Mutating an antibody Fv against histone H1 from Actinomycetota

The target is histone H1 from Actinomycetota, possibly a single domain of it: MVDKRHDISERLSAIAEEIADLALESLRGSIEAGATKASQGEKRLTQARRAVEKAAHLLRSDLSDS

The starting Fv, numbered sequentially along each chain, is: VH: EVQLVESGPGLVQPSQSLSITCTVSGFSYFNARVHWVRQSPGKGLEWLGVIGVLGFTYYNAAFISRLSITKDNSKSQVFFKMNSLQPNDTAVYYCDRKLNSGDFFEYWGQGTLVTVSA VL: DVLMTQSPLSLPVSLGDQASISCRSSQTLQFGNVPTRLEWYLQKPGQSPKLLIYKVSNRDYGVPDRFSGSGSGTDFTLKISRVEAEDLGVYYCFQELLLPLTFGGGTKLEIK

Computed backbone of the complex, before any changes:
Amino acid sequence: MVDKRHDISERLSAIAEEIADLALESLRGSIEAGATKASQGEKRLTQARRAVEKAAHLLRSDLSDS
Amino acid sequence: EVQLVESGPGLVQPSQSLSITCTVSGFSYFNARVHWVRQSPGKGLEWLGVIGVLGFTYYNAAFISRLSITKDNSKSQVFFKMNSLQPNDTAVYYCDRKLNSGDFFEYWGQGTLVTVSA
Amino acid sequence: DVLMTQSPLSLPVSLGDQASISCRSSQTLQFGNVPTRLEWYLQKPGQSPKLLIYKVSNRDYGVPDRFSGSGSGTDFTLKISRVEAEDLGVYYCFQELLLPLTFGGGTKLEIK
């Protein structure tokens, strides 16, 4: 039986990968446009990805909710 | 255990199309970025293209006119099609699954040799 | 296209030696404070390439600490502090920033 927390954790990890794709696409667009550093939008996407990864990790942790 | 297996034709005649299926197993939920790479004695490793998690594709400009990458997440499969093969397209073709999230695992298929007859 | 130039092409060593492999890109891979997308791969005979190092200096899971990566901008180095038999094969650098993505030409680490 798949634990509901495990299922949600996998779905959150997949969402984090979607956000990572958006951030990478944005980064490459910035480079093509001649920028020399990441935009605030790219930085916010990275922050969002890391927050979702943290949520996914917490749902996998045996120490938090065995 | 995560495994990627490329399934392709082996031998291809000149001017024909190549279709390779990359089947991914070992996940209950598949959605990942998959690169296609080939390796030949004369050119080493060449990146051909990628399909992202959101389904966006990027192709090496040298191949863009004849290359198509698609996927079916419900089957955990990624499809590679290249048209108009010539003898210098003979190579081992790999699919390569990458993760960016907190798991830093990368998985390559074992590769499938495609020979284009002279 | 970003050309990735590796040197040396062939690196003969004795087991236990230190080894150093260079990779140079034709364009900078540095973009502000974004981690540099430079990777190192090892391909052992008869096997697919396997990731060793990502983002210049981070070892992938299970990679021994005798492997270290360094560099910035256009110049990158992979070092092996004590070469073991399992380390023999061809090493490739790879950049994952600028399209098309590109590999170096390879460096063969082999026994003298």
């Amino acid at each position: 039986m798949v634990d509901k927390r495990h299922d949600i954790s996998e779905r959150l990890s997949a969402i984090a990968e979607e956000i990572a794709d958006l951030a990478l696409e944005s980064l490459r667009g910035s480079i093509e446009a001649g920028a020399t550093k990441a935009s605030q939008g790219e930085k916010r996407l990275t922050q969002a990805r890391r927050a979702v990864e943290k949520a996914a990790h917490l749902l996998r942790s045996d120490l938090s909710d065995s | 255990e995560v495994q990627l297996v490329e399934s392709g034709p082996g031998l291809v005649q000149p001017s024909q199309s190549l279709s390779i299926t990359c089947t991914v197993s070992g996940f209950s939920y598949f959605n990942a970025r998959v690169h296609w790479v080939r390796q030949s004695p004369g050119k080493g490793l060449e990146w051909l293209g990628v399909i992202g998690v959101l389904g966006f594709t990027y192709y090496n400009a040298a191949f863009i006119s004849r290359l198509s990458i698609t996927k079916d997440n419900s089957k955990s499969q990624v499809f590679f099609k290249m048209n108009s093969l010539q003898p210098n397209d003979t190579a081992v073709y790999y699919c390569d699954r990458k993760l960016n999230s907190g798991d830093f695992f990368e998985y390559w298929g074992q590769g499938t040799l495609v020979t284009v007859s002279a | 296209d970003v050309l990735m130039t590796q040197s040396p092409l062939s690196l003969p060593v004795s087991l236990g030696d230190q080894a150093s492999i260079s990779c140079r890109s034709s364009q900078t891979l540095q973009f502000g404070n974004v981690p540099t997308r430079l990777e190192w791969y090892l391909q052992k005979p008869g096997q697919s390439p396997k990731l060793l190092i990502y983002k210049v200096s981070n070892r992938d899971y299970g990679v021994p600490d005798r492997f270290s990566g360094s560099g910035s901008g256009t110049d990158f180095t992979l070092k092996i502090s004590r070469v073991e038999a399992e380390d023999l094969g061809v090493y490739y650098c790879f950049q994952e920033l600028l399209l098309p993505l590109t590999f170096g030409g390879g460096t063969k680490l082999e026994i003298k």

All structures and binding effects here come from model predictions, so none should be taken as an experimental result.

The first design is H:N31S+H:K98H (H: and L: mark the antibody's heavy and light chains, and unprefixed residues are the target's). H:Asn31 in CDR-H1 only grazes Glu18, and H:Lys98 in CDR-H3 has no lasting target contact. The variant should bind more tightly than its parent, the starting Fv. H:Ser31 sits against Ala14 and hydrogen bonds to its backbone, while H:Tyr29 trades Ala14 for Asp7 and Glu10. A small side chain plausibly fits closer to the helix, though either mutation could be responsible. Both carry forward into the new parent.

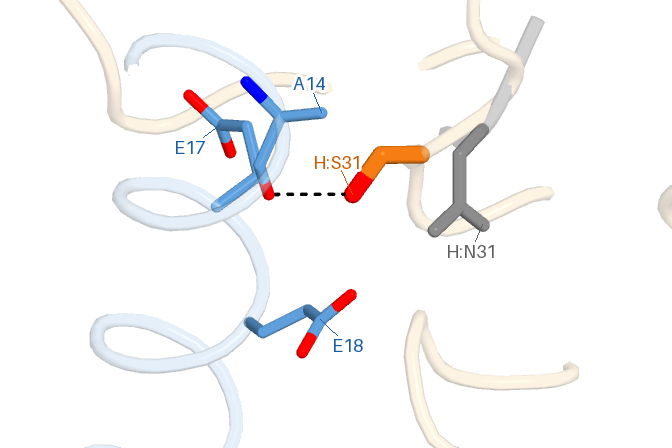
H:N31S beside Ala14, Glu17 and Glu18, with the old side chain gray, the new one orange and target residues blue. Here and below, any dashes link polar atoms that lie close in one sampled model; the discussion ignores those that don't recur across predictions.

In H:S28P+L:L97D, the serine being replaced hydrogen bonds to Glu10 from CDR-H1, and the leucine meets Leu27 and Ile31 from CDR-L3. Introduced into the parent, the pair produces a large predicted loss in binding. The complex cannot be modelled reliably, so its contacts are unknown. Proline lacks serine's hydroxyl, and aspartate would put charge against a hydrophobic patch; either could hurt. The parent stays.

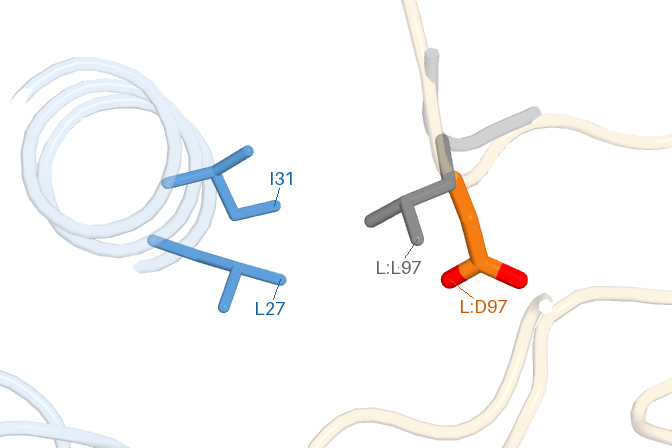
L:L97D near Leu27 and Ile31, with the variant overlaid on the parent's pose.

Next is H:G52L+L:R37F. H:Gly52 in CDR-H2 hardly reaches Asp21, and L:Arg37 in CDR-L1 rests on Leu24. This binder is predicted to outperform the parent. H:Leu52 lies against Asp21 and Leu24, L:Phe37 brushes Leu27, and H:Arg33 gains a hydrogen bond to the Ala20 backbone. Leucine probably fills space that glycine leaves empty, but its contribution is not isolated. This becomes the parent.

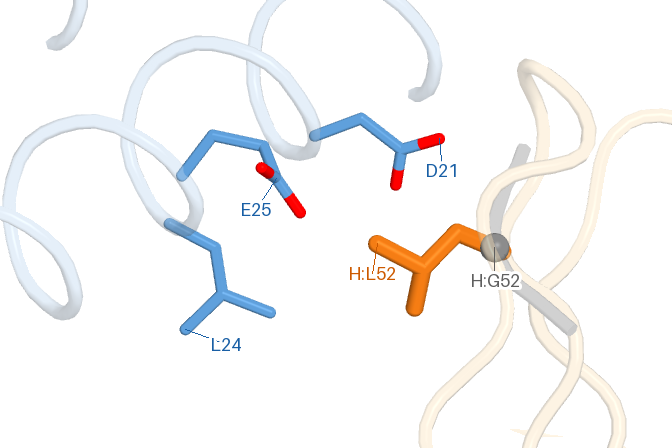
H:G52L with Asp21, Leu24 and Glu25.

L:L99G removes a CDR-L3 side chain that leans on Arg28. The variant should bind much less tightly than the parent. Glycine makes no stable contact, and H:Tyr58 loses Arg28 too. Arginine's long stem offers a packing surface, and covering it seems to matter more than the contacts that neighbouring leucines pick up with Leu27 and Ile31. H:Tyr58's partner L:Leu99 is kept.

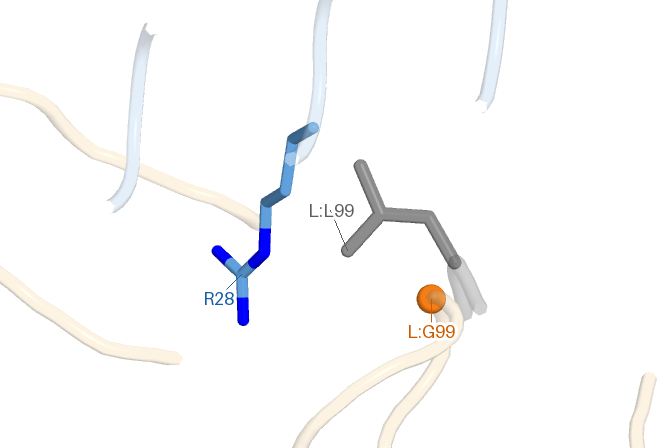
L:L99G next to Arg28.

H:E106Y changes a CDR-H3 residue with no persistent target contact. Introduced into the parent, it produces a computed gain in binding. The tyrosine does not engage the target either, and H:Ser31 loses its hydrogen bond to Ala14, so the contacts do not explain the result. Removing a negative charge might help against this acidic site, but that is a guess. The mutation joins the parent.

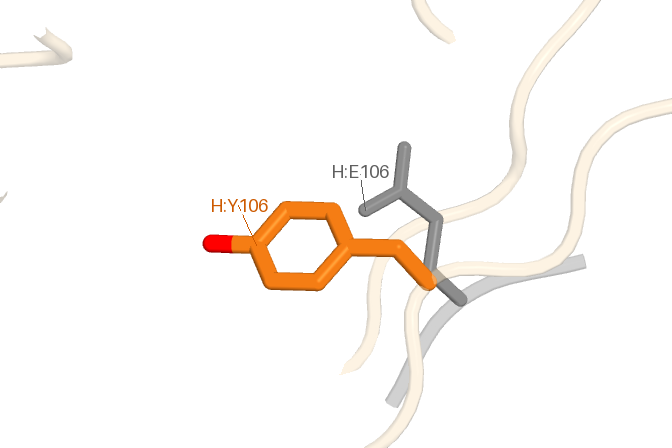
H:E106Y, with no target residue near enough to draw.

H:L54G+H:S101G alters two loops. H:Leu54 in CDR-H2 touches Glu18, Asp21 and Leu22, with a backbone hydrogen bond to Asp21. H:Ser101 in CDR-H3 bonds to Glu17 through backbone and side chain and touches Glu53. The binder is expected to underperform the parent by a wide margin. H:Gly54 only skims Glu18, H:Gly101 disengages, and H:Arg33 shifts from Ala20 and Leu24 to Glu17. Lost packing, lost hydrogen bonds and floppier loops could all contribute. Neither mutation is kept.

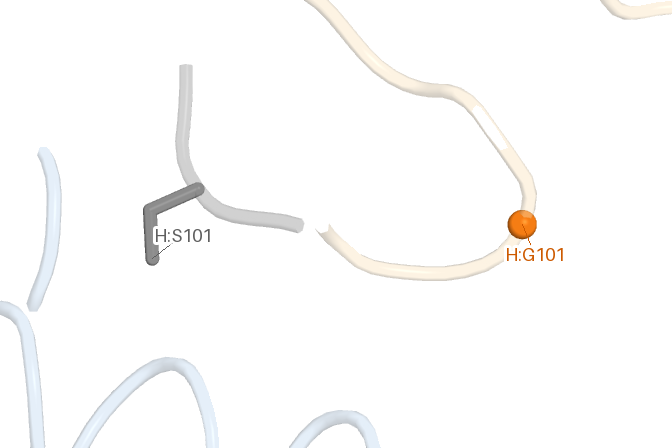
H:S101G, with the parent overlaid on the new pose and no target residue near enough to draw.

H:L54R replaces that same leucine over Glu18, Asp21 and Leu22, this time alone. The variant should bind far less tightly than the parent. Arginine forms a salt bridge with Glu18 but gives up Leu22 and Asp21, backbone hydrogen bond included. Matching the target's charge apparently cannot make up for leucine's fit, and the leucine stays.

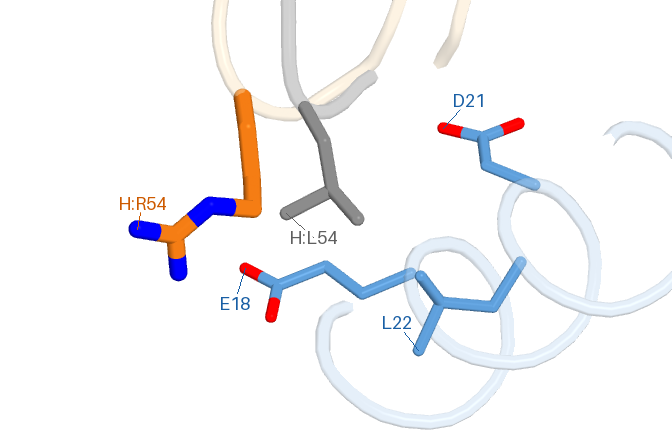
H:L54R with Glu18, Asp21 and Leu22.

In H:L52P+L:G32R, the outgoing leucine covers Asp21 and Leu24, and the CDR-L1 glycine makes a backbone-to-backbone hydrogen bond with Thr36 in a target loop. Put into the parent, the pair produces a large loss in modelled binding. L:Arg32 preserves the Thr36 bond, whereas H:Pro52 loses Leu24 and scarcely meets Asp21. That makes proline, which also constrains the backbone, the likelier cause, without clearing the arginine. Both are dropped.

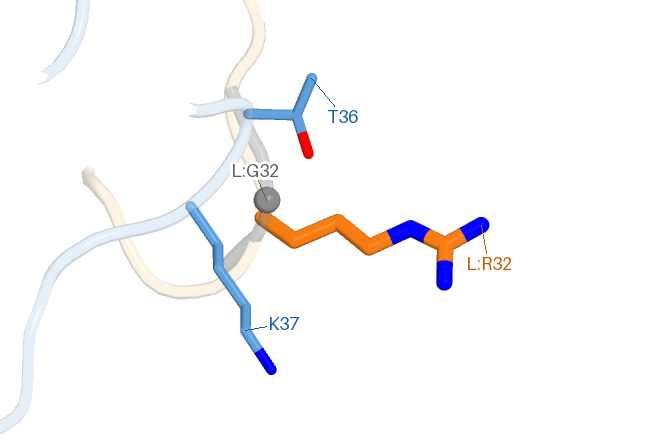
L:G32R beside Thr36 and Lys37.

L:F37W+L:L99I changes the phenylalanine that brushes Leu27 and the leucine against Arg28. The binder is predicted to perform like the parent. Tryptophan reaches both Leu24 and Leu27, and isoleucine holds on to Arg28. Both positions seem to accept another bulky hydrophobic residue, although opposing effects could be cancelling. The parent is unchanged.

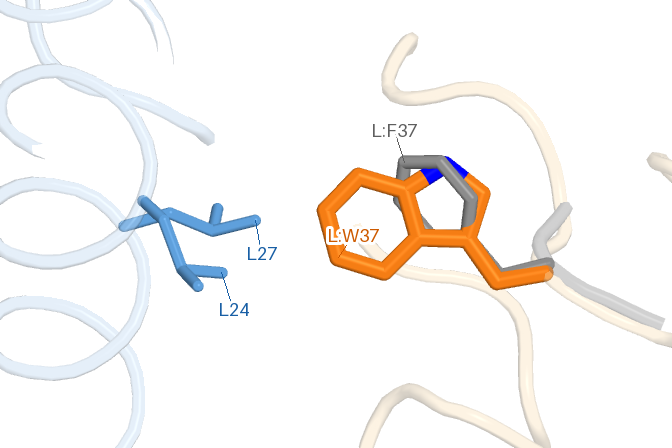
L:F37W with Leu24 and Leu27.

On the heavy chain, H:L99V shortens a CDR-H3 residue lying against Glu17. The variant should bind about as well as the parent. Valine still reaches Glu17, which suggests that leucine's extra carbon adds little. The mutation is not carried forward.

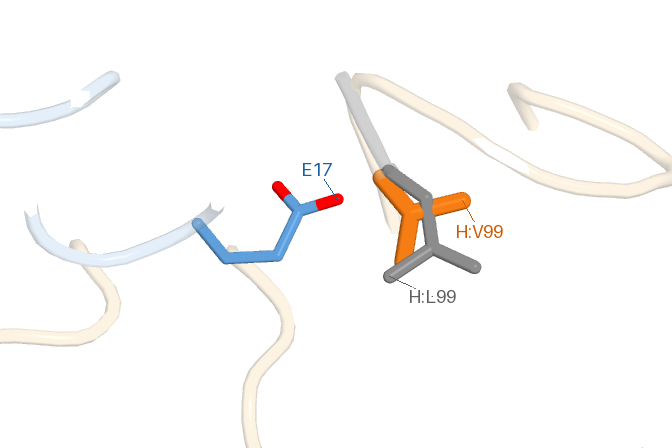
H:L99V next to Glu17.

H:S31M+H:R33K falls within CDR-H1. H:Ser31 touches Ala14, while H:Arg33 forms a salt bridge with Asp21, hydrogen bonds to the Ala20 backbone and rests on Leu24. Introduced into the parent, the pair produces a steep predicted drop in binding. Methionine contacts Ala14 and Glu18, but lysine is left with only glancing contact to Asp21 and Leu24. Its single amine probably cannot reproduce what arginine's broad, flat guanidinium does, though methionine's bulk may also cost something. Neither is adopted.

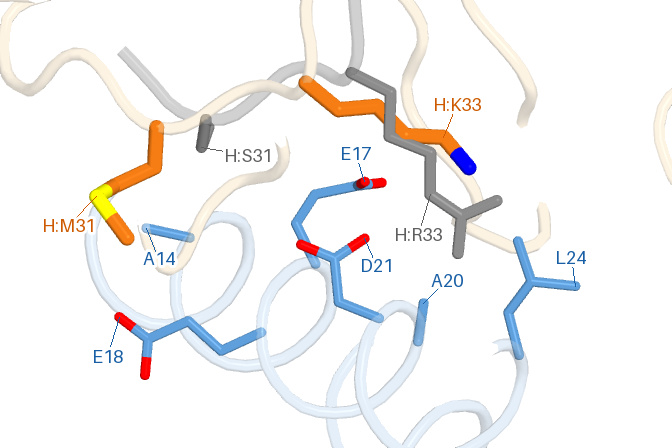
H:S31M+H:R33K with Ala14, Glu17, Glu18, Ala20, Asp21 and Leu24.

H:L52V+L:F37G shrinks the leucine on Asp21 and Leu24 and the phenylalanine at the edge of Leu27. The binder is computed to fall far short of the parent. Valine hardly reaches Asp21, glycine has no lasting contact, and H:Tyr29 lets go of Asp7 and Glu10. Removing bulk at both sites may leave the interface underfilled. The parent stands.

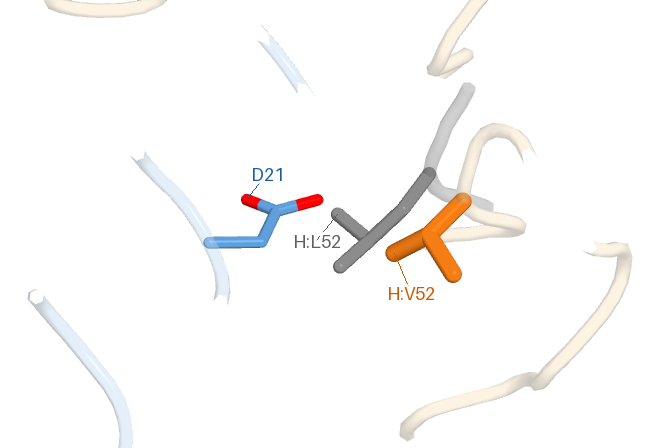
H:L52V near Asp21, with the parent overlaid on the new pose.

H:L52T+L:F31M again replaces the leucine on Asp21 and Leu24, along with a CDR-L1 phenylalanine nestled among Leu27, Ser30, Ile31, Ala35, Thr36 and Lys37. The variant should bind much more weakly than the parent. Threonine hydrogen bonds to Asp21 but loses Leu24, and methionine keeps the ring's partners except Ser30. H:Arg33 also loses Ala20 and Leu24. The new hydrogen bond seems a poor trade for packing, though the two mutations cannot be separated. Both are discarded.

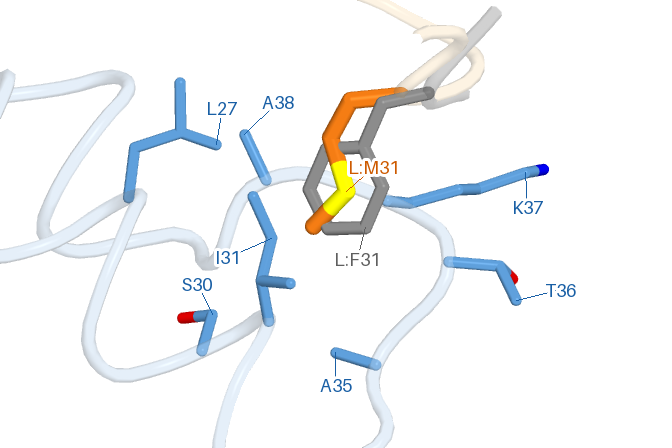
L:F31M among Leu27, Ser30, Ile31 and Ala35 through Ala38.

H:S28H swaps the serine that hydrogen bonds to Glu10. Introduced into the parent, it produces essentially no net change in predicted binding. Histidine keeps the hydrogen bond and also lies against Glu10, so either polar side chain appears adequate. Serine remains.

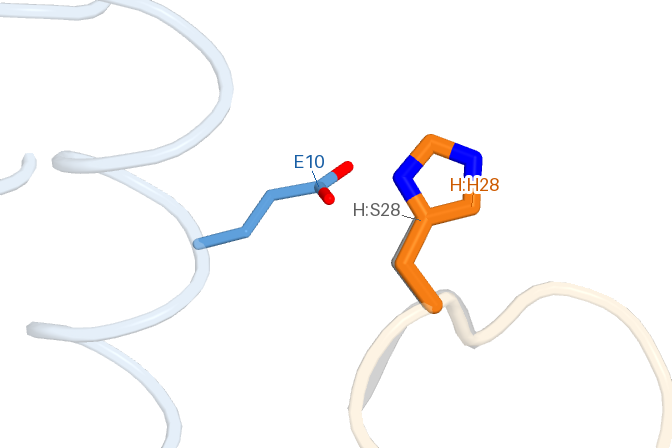
H:S28H beside Glu10.

In H:L54V+H:G102K, the leucine spans Glu18, Asp21 and Leu22, and the CDR-H3 glycine hydrogen bonds to Glu53 through its backbone. The binder is expected to underperform the parent badly. Valine retains only Glu18, and lysine has no stable contact, even with the oppositely charged Glu53. Valine may be too short, and the loop may need glycine's backbone freedom. Neither mutation is kept.

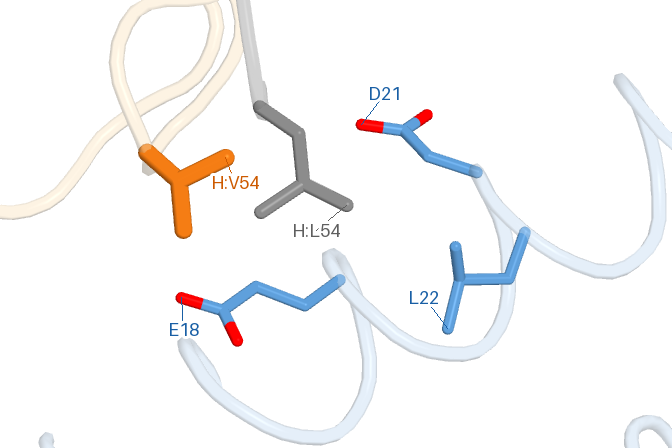
H:L54V with Glu18, Asp21 and Leu22.

The best design overall is H:N31S+H:G52L+H:K98H+H:E106Y+L:R37F, which has a confidently modelled interface and is predicted to bind far better than the start. Its sequence is: VH: EVQLVESGPGLVQPSQSLSITCTVSGFSYFSARVHWVRQSPGKGLEWLGVILVLGFTYYNAAFISRLSITKDNSKSQVFFKMNSLQPNDTAVYYCDRHLNSGDFFYYWGQGTLVTVSA VL: DVLMTQSPLSLPVSLGDQASISCRSSQTLQFGNVPTFLEWYLQKPGQSPKLLIYKVSNRDYGVPDRFSGSGSGTDFTLKISRVEAEDLGVYYCFQELLLPLTFGGGTKLEIK

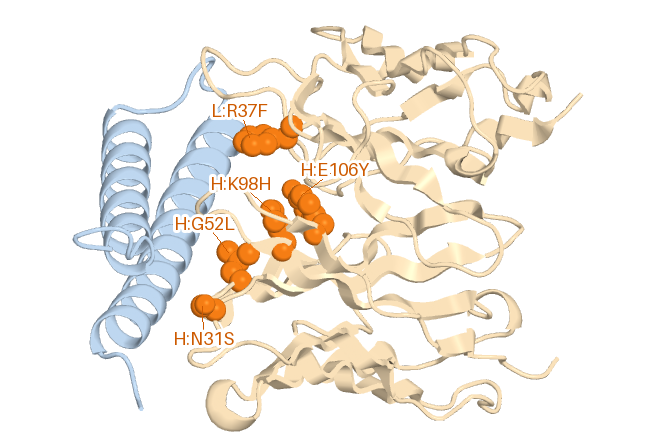
The final complex, with the target pale blue, the binder pale orange and the mutated side chains as orange spheres.

Along the target's acidic helix, the predictions favor close packing combined with well-placed polar groups. That means leucine at H:54 over Glu18, Asp21 and Leu22 and, judging from paired mutations, leucine at H:52 and arginine at H:33 around Asp21 and Leu24. The favored design also keeps small residues at H:31, H:101 and H:102, facing Ala14, Glu17 and Glu53. H:28 takes a hydrogen-bonding serine or histidine, H:99 takes leucine or valine, and H:106 prefers tyrosine to glutamate for reasons that are unclear.

From Leu27 into the following loop, the predictions favor hydrophobic light-chain residues: phenylalanine at L:31, an aromatic at L:37, leucine at L:97, and leucine or isoleucine at L:99 against Arg28. The clearest things to avoid are glycine at L:99 and arginine at H:54, each tested alone. More broadly, designs that strip side chains from packed positions, or trade that packing for a salt bridge or hydrogen bond, are predicted to bind much less well.